# A minibinder on the strands of a galectin

The starting design is a 65-residue minibinder that lays its first strand alongside a strand of a galectin from *Caenorhabditis bovis*.

Target: MADGDEFIITAKLFEQNQLSRARALFELYSSSGAIILHFRHDFETPSQKKKIVLNSWSVWGWGNELHHASPFKPGQHVKIHVKKLGDIYEITLTDGVVLTFPHRFSDTQNPTSFYYLGDWTFSKIQMICAKRNSESE

Starting binder: MESIPAMEMIPNTTITLEQKSDDEIVSAWEKRNPRTGRVRRGTDTYTRRINEKGEAVWELTEARQ

Here is the predicted structure of the unmutated complex.
């Protein structure tokens, strides 16, 4: 996943009475197994507040968590659009809210695969590793 | 649903996964030759089954170009 590349999930969150993990998440991995972007929606439960958590993981462990208010609700159809823009990831949510997350790794460590888990069912996942600018060749 | 087929982000490639049913995922892929601009397309079909441990696994059951 280079600059301008996109990762898009369209999914339905489980209803509150269907929760198992009380989380809906995806992760973008480097070829070395680092987690470049961990995106998690936490459902509201008696022991857990509703939020979005962003982080990264390396051989040194988890980095600093970034927390955001989550606009998502149980049973909602959601779309999450990730675009790589140099040293950040621009993350656009269903309601038009835009989050940013830093690229915490070297320019040569980029997402090459993804992982998907939790209390949601995707209808579509798109990975767009688009044509690079052909004018320079 | 704890897992889906492993998928890679490949340069000059667009992959679209669609969940057709609880037991079927279709991957539509498009690969662009960066030198010529020529595009190749195909589809891969993954079918869910339960293994002998009772775990859901996704198996490639059809590939077309």
């Amino acid at each position: 996943m280079a600059d301008g590349d996109e990762f898009i999930i369209t999914a339905k969150l489980f209803e509150q009475n269907q929760l198992s993990r009380a989380r809906a998440l995806f992760e973008l991995y480097s070829s070395s197994g680092a987690i470049i972007l961990h995106f998690r929606h936490d459902f509201e439960t008696p022991s857990q507040k509703k939020k979005i958590v962003l982080n990264s993981w390396s051989v040194w462990g988890w980095g600093n968590e970034l927390h955001h208010a989550s606009p998502f609700k149980p049973g909602q159809h959601v779309k999450i659009h990730v675009k790589k823009l140099g040293d950040i990831y621009e993350i656009t949510l269903t309601d038009g809210v835009v989050l940013t997350f830093p690229h915490r790794f070297s320019d040569t460590q980029n997402p090459t695969s993804f992982y998907y888990l939790g209390d949601w069912t995707f209808s579509k996942i798109q990975m767009i590793c688009a044509k690079r600018n052909s004018e320079s060749e | 649903m704890e897992s889906i087929p492993a998928m890679e982000m490949i340069p000059n490639t667009t992959i679209t996964l669609e969940q057709k049913s609880d037991d079927e995922i279709v991957s539509a892929w498009e690969k662009r030759n960066p030198r010529t601009g020529r595009v190749r397309r195909g589809t891969d079909t993954y079918t869910r089954r339960i293994n002998e441990k009772g775990e859901a696994v996704w198996e490639l059951t059809e590939a077309r170009q």

Binder T13, I15, L17 and Q19 form backbone hydrogen bonds with target C129, M127, I125 and S123, respectively. In the binder's preceding loop, I4, M7 and M9 cover a largely hydrophobic surface that includes target F114, F122 and M127.

All structures and shifts in binding described here are computed, and none has been checked by measurement. Every change is made in the binder, and each candidate is compared with its parent, the best design so far.

## The paired strand and its neighboring loop

T16D is predicted to weaken binding greatly. The parent's threonine lies against target K124 and hydrogen-bonds to Q126, whereas the candidate cannot be placed reliably. Aspartate favors strands less than threonine does, which may outweigh any attraction to the lysine.

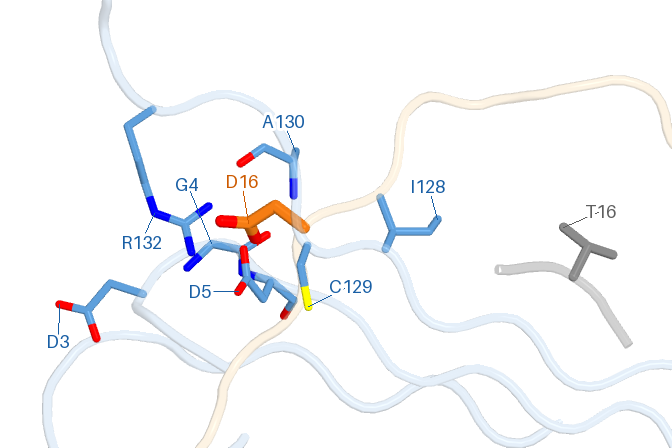
T16D overlaid on the parent's pose near target I128, C129 and R132, with the old side chain gray, the new one orange and target residues blue. Only one of the repeated predictions is pictured each time, with dashes for its possible hydrogen bonds; the description keeps to bonds found in a majority of the models.

With E8L/L17K, predicted binding is sharply reduced, and the pose becomes uncertain. Binder E8 only grazes the target, but L17 nestles among target F114, F122 and I125. A charge in that hydrophobic patch is the likelier cause, although neither change is tested alone.

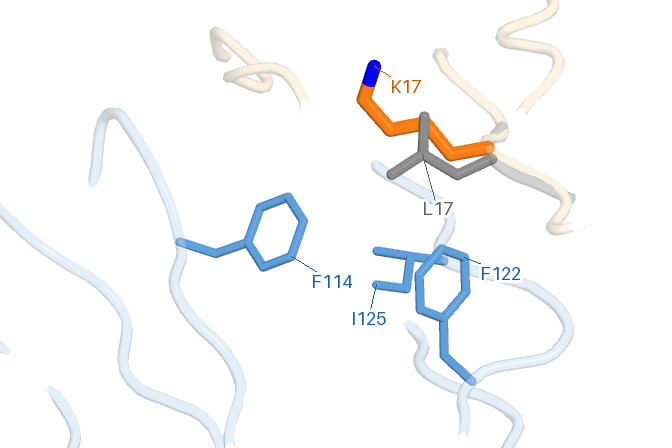
L17K with target F114, F122 and I125.

I4V/P11F ranks far lower and yields no dependable complex. Valine shortens a side chain that rests on target F114 and F122, while phenylalanine replaces a loop-stiffening proline at the edge of target C129. Either could be responsible.

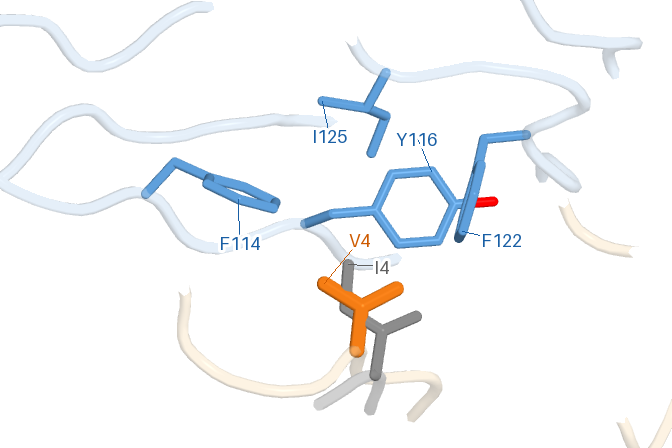
I4V with target F114, Y116, F122 and I125.

For N12T, the predicted effect is strongly negative, leaving the binder's position unresolved. The parent's asparagine bonds to target C129 through its backbone, as threonine could in principle. The branched side chain may suit the loop's shape poorly.

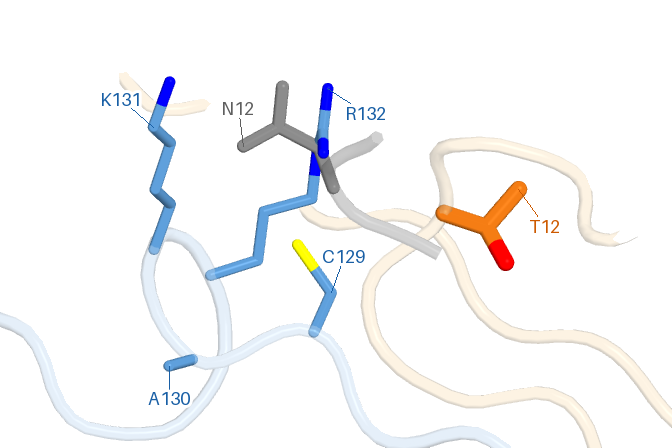
N12T beside target C129, A130, K131 and R132.

Under I4F/M9Y, the modelled interface deteriorates. Binder F4 loses target F122 and only brushes F114. Binder Y9 reaches target C129 and hydrogen-bonds to the backbone of E6, but gives up methionine's contacts with F7 and P111. Binder I15 also loses its packing with target M127, and T16 its bond to Q126. The cost cannot be divided between the changes.

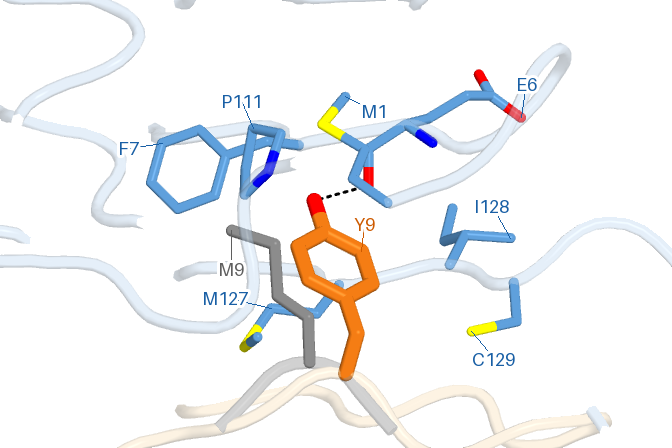
M9Y among target M1, E6, F7, P111, M127 and C129.

E8N/I15L is predicted to weaken binding. Binder position 8 stays peripheral, and L15 keeps isoleucine's backbone pairing and side-chain contact with target M127. The visible loss lies elsewhere, as binder M7 slips off that same methionine.

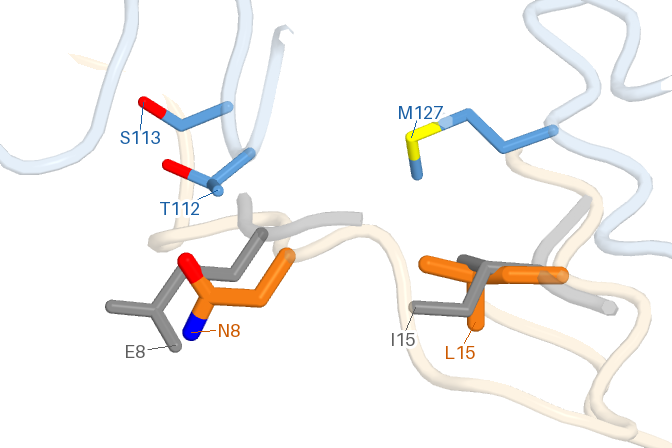
E8N/I15L with target T112, S113 and M127.

M9V/I15V ranks lower, with no trustworthy pose. Both side chains shrink. Valine probably cannot span the site that binder M9 fills between target M1, F7, P111, T112 and M127, but trimming I15, which also meets target M127, may contribute.

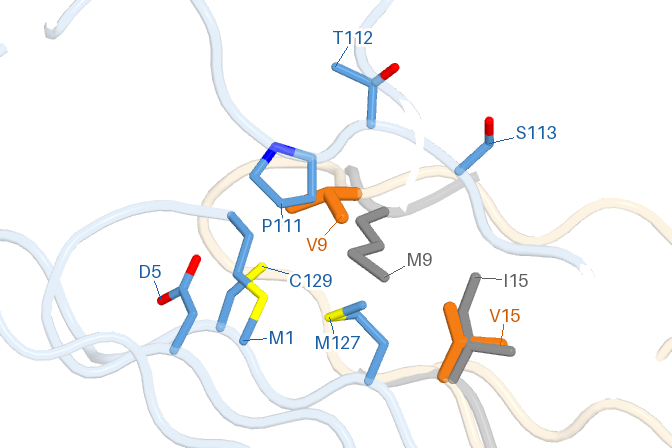
M9V/I15V near target M1, P111, T112 and M127.

M9E reduces predicted binding severely, and the binder finds no settled position. Glutamate is nearly as long as methionine, so reach alone seems insufficient. A carboxylate is probably costly to bury beside target F7, P111 and M127.

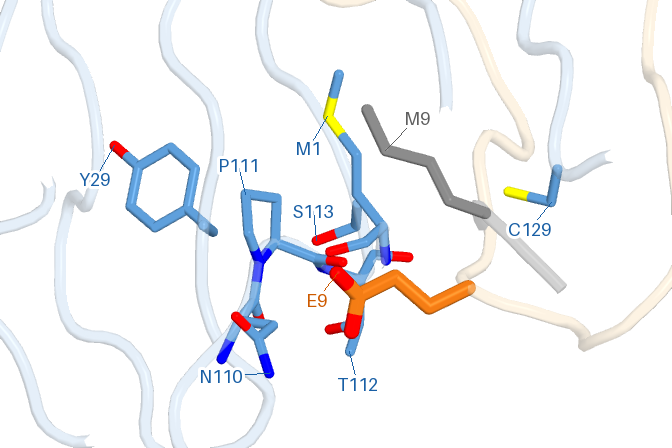
M9E overlaid on the parent's pose near target M1, P111, T112 and C129.

With M9V/Q19V, the predicted effect is strongly negative and the pose is again in doubt. Besides shortening position 9, this replaces a glutamine that leans on target F122 and pairs with the backbone of S123. Both M9V candidates rank lower, but each carries another change.

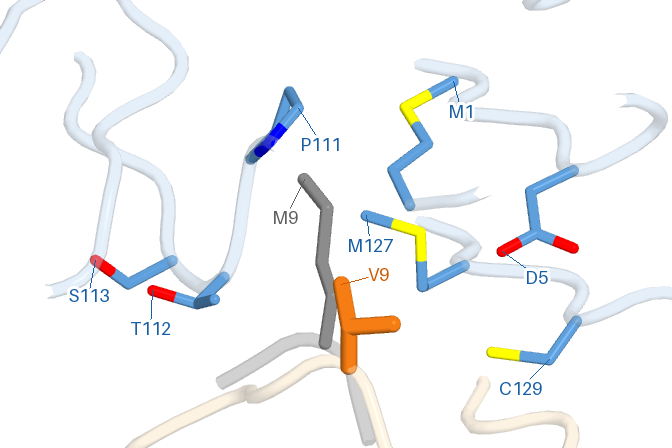
M9V near target M1, P111, T112, M127 and C129.

I15L alone ranks lower, so it carries a predicted cost without E8N. Its backbone bond and packing with target M127 persist, and the contacts offer no explanation. Isoleucine's greater preference for strands is one possibility.

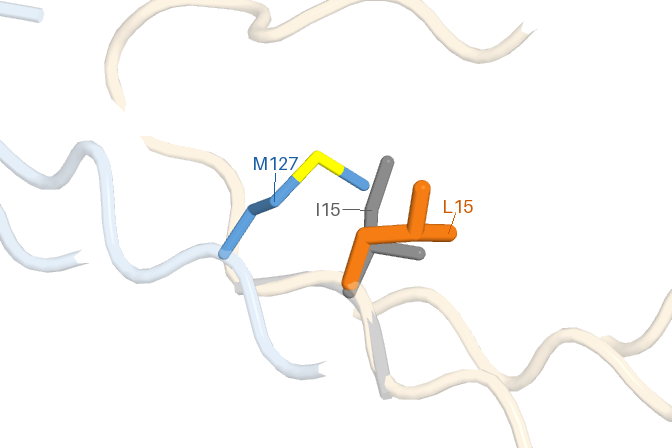
I15L beside target M127.

N12S is predicted to weaken binding. Serine retains the backbone bond to target C129 and even adds a hydrogen bond to E135. Since both serine and threonine rank below asparagine, this position may depend on loop geometry that asparagine adopts more readily.

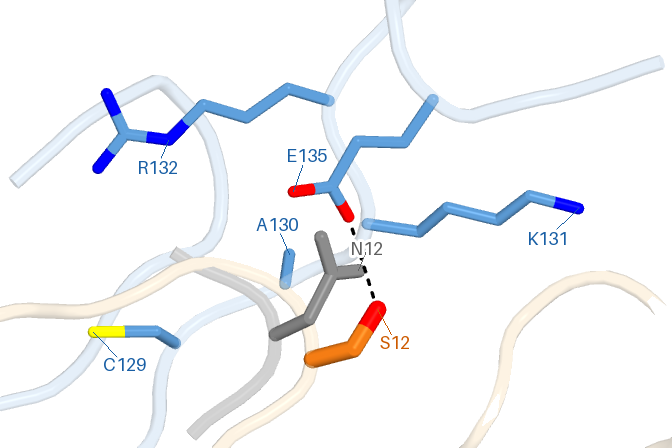
N12S with target C129, K131, R132 and E135.

## The N-terminal loop and the hydrophobic face

With A6S, predicted binding is improved, and this candidate becomes the parent. Neither alanine nor serine holds a steady target contact here, but binder L17 now reaches target M127. The benefit may be indirect, through the way the loop settles.

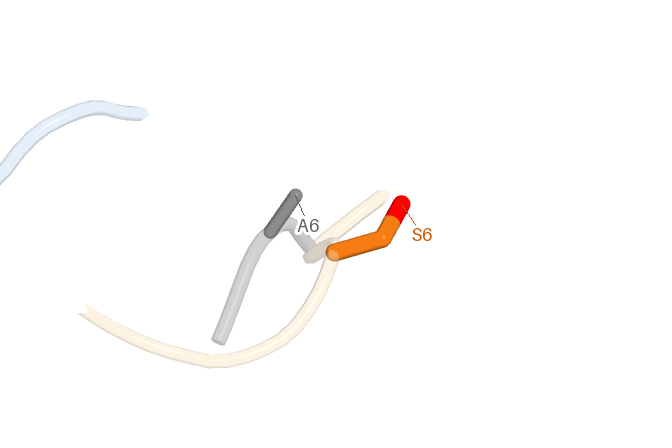
A6S, with no target residue near enough to be drawn.

M1Q leaves predicted binding essentially unchanged. The binder's methionine only skims target Y115, while glutamine rests against Y116. That new contact brings no evident advantage, and methionine stays.

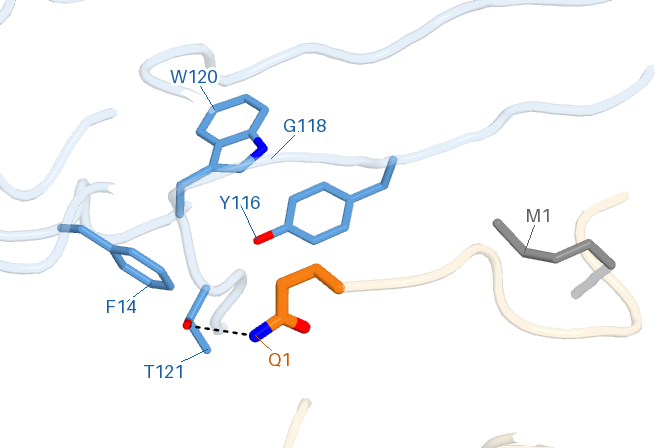
M1Q near target F14, Y116, G118 and W120, with the parent overlaid on the candidate's pose.

For L17M, the modelled interface deteriorates. Methionine keeps target F114 and I125 and trades M127 for F122, while binder I4 gains target Y116 and binder E18 gains target K124. Despite these additions, the more flexible side chain may fit less snugly than leucine.

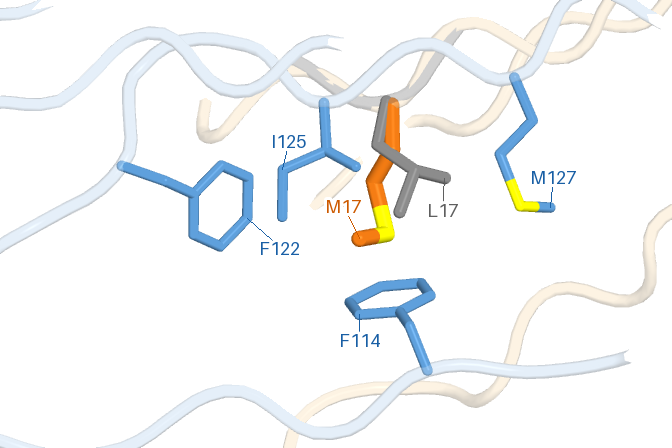
L17M among target F114, F122, I125 and M127.

L17S ranks far lower, and no convincing pose emerges. Serine is too small and polar to replace leucine against target F114, I125 and M127. Together with L17M and the L17K candidate, this suggests that both hydrophobicity and shape matter here.

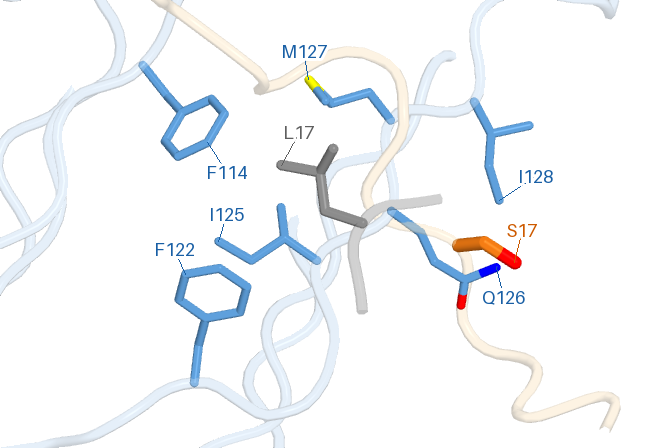
L17S overlaid on the parent's pose near target F114, F122, I125 and M127.

M9F is predicted to strengthen binding and joins A6S in the parent. The ring keeps all of methionine's contacts and adds target L28, S113 and C129, while binder N12 gains a hydrogen bond to the backbone of target R132. Fuller packing apparently outweighs the loss of binder I15 and L17 packing with target M127 and of the bond from binder T16 to target Q126. The earlier tyrosine may have been hindered by its hydroxyl or by the accompanying I4F.

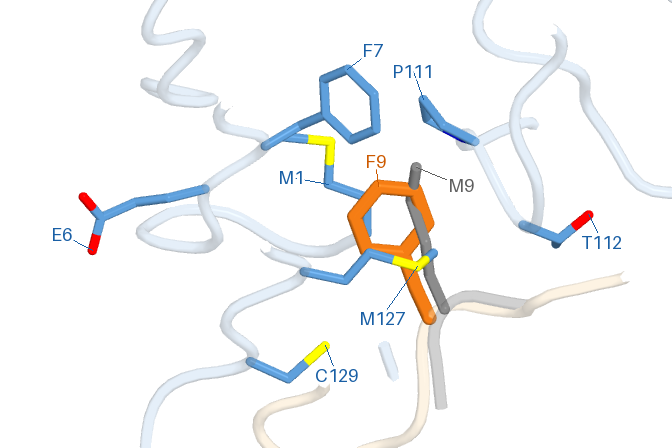
M9F among target M1, F7, P111, T112, M127 and C129.

With I4A/I25G, the modelled interface improves, and both changes are carried forward. Binder A4 keeps target F122 and exchanges F114 for Y116. Binder position 25, in the second strand, lets go of target F122, and L17 leaves target F114. Meanwhile, binder M1 settles against target R21, L117 and G118. Removing bulk may let the N-terminus lie closer, though neither change can take the credit alone.

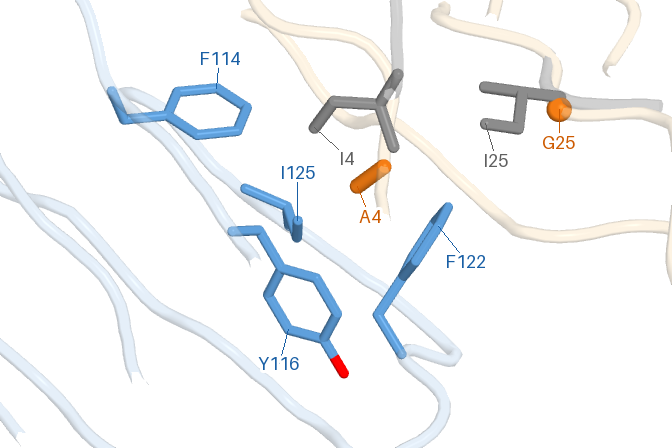
I4A/I25G with target F114, Y116, F122 and I125.

M7T has a negative predicted effect. Methionine bridges target F114 and M127, whereas the shorter threonine reaches only M127. Binder E2 also loses its hydrogen bond to target T121, suggesting that position 7 helps hold the loop in place.

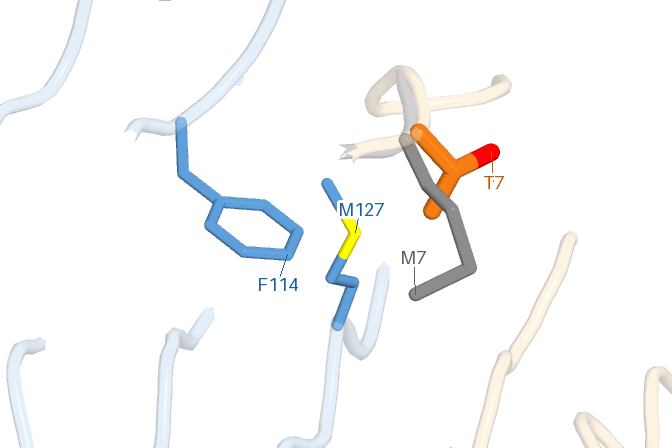
M7T with target F114 and M127.

Under E2S, predicted binding is greatly reduced. Glutamate lies against target F14 and T121, hydrogen-bonds to T121 and pairs with the backbone of G118. Serine keeps none of this, and binder M1 loses its site too. Binder M7 and L17 gain contacts with target F114, and binder T14 with target I128, but these apparently cannot make up for a released N-terminus.

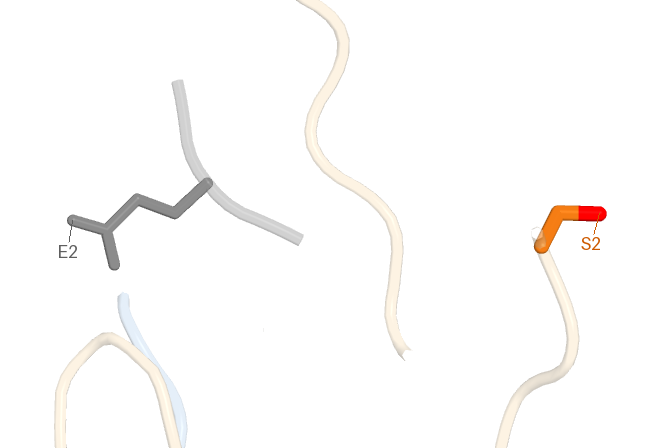
E2S with the parent overlaid on the candidate's pose and no target residue near enough to be drawn.

## The assembled interface

The best design combines I4A/A6S/M9F/I25G. It ranks far higher than the start, and its interface is predicted with confidence. In this complex, binder S6 hydrogen-bonds to the backbone of target F114, a contact not seen when A6S first enters.

Final binder: MESAPSMEFIPNTTITLEQKSDDEGVSAWEKRNPRTGRVRRGTDTYTRRINEKGEAVWELTEARQ

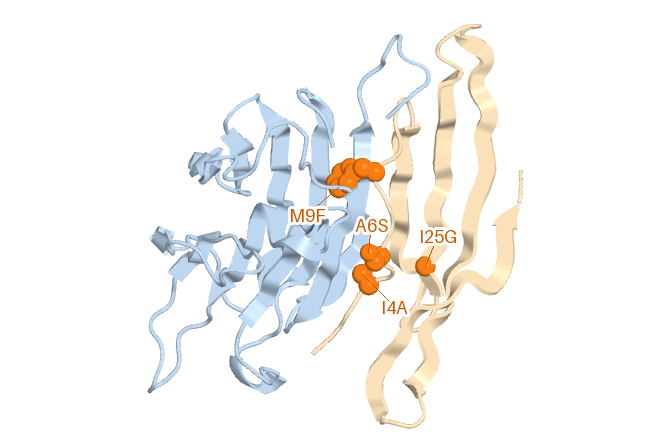
The whole final complex, with the target pale blue, the binder pale orange and side chains that differ from the start as orange spheres.

## What this target wants from a binder

The predictions favor a strand paired with the target from S123 to C129, with threonine at binder position 16, isoleucine at 15 against target M127, and leucine at 17 against target F122 and I125. Asparagine is preferred at position 12, just before the strand.

In the binder's loop, they favor phenylalanine at 9 in the hydrophobic site around target F7, L28, P111 and M127, a long nonpolar side chain at 7 across target F114 and M127, and serine at 6. Glutamate at 2 appears to secure the N-terminus at target G118 and T121. Alanine at 4 and glycine at 25 are supported only as a pair.

The predictions argue against charge at binder position 9 and probably 17, aspartate at 16, and short polar replacements at 2, 7 or 17. Even conservative swaps at 12, 15 and 17 rank lower, so an added contact or similar chemistry is not enough reason to expect stronger binding.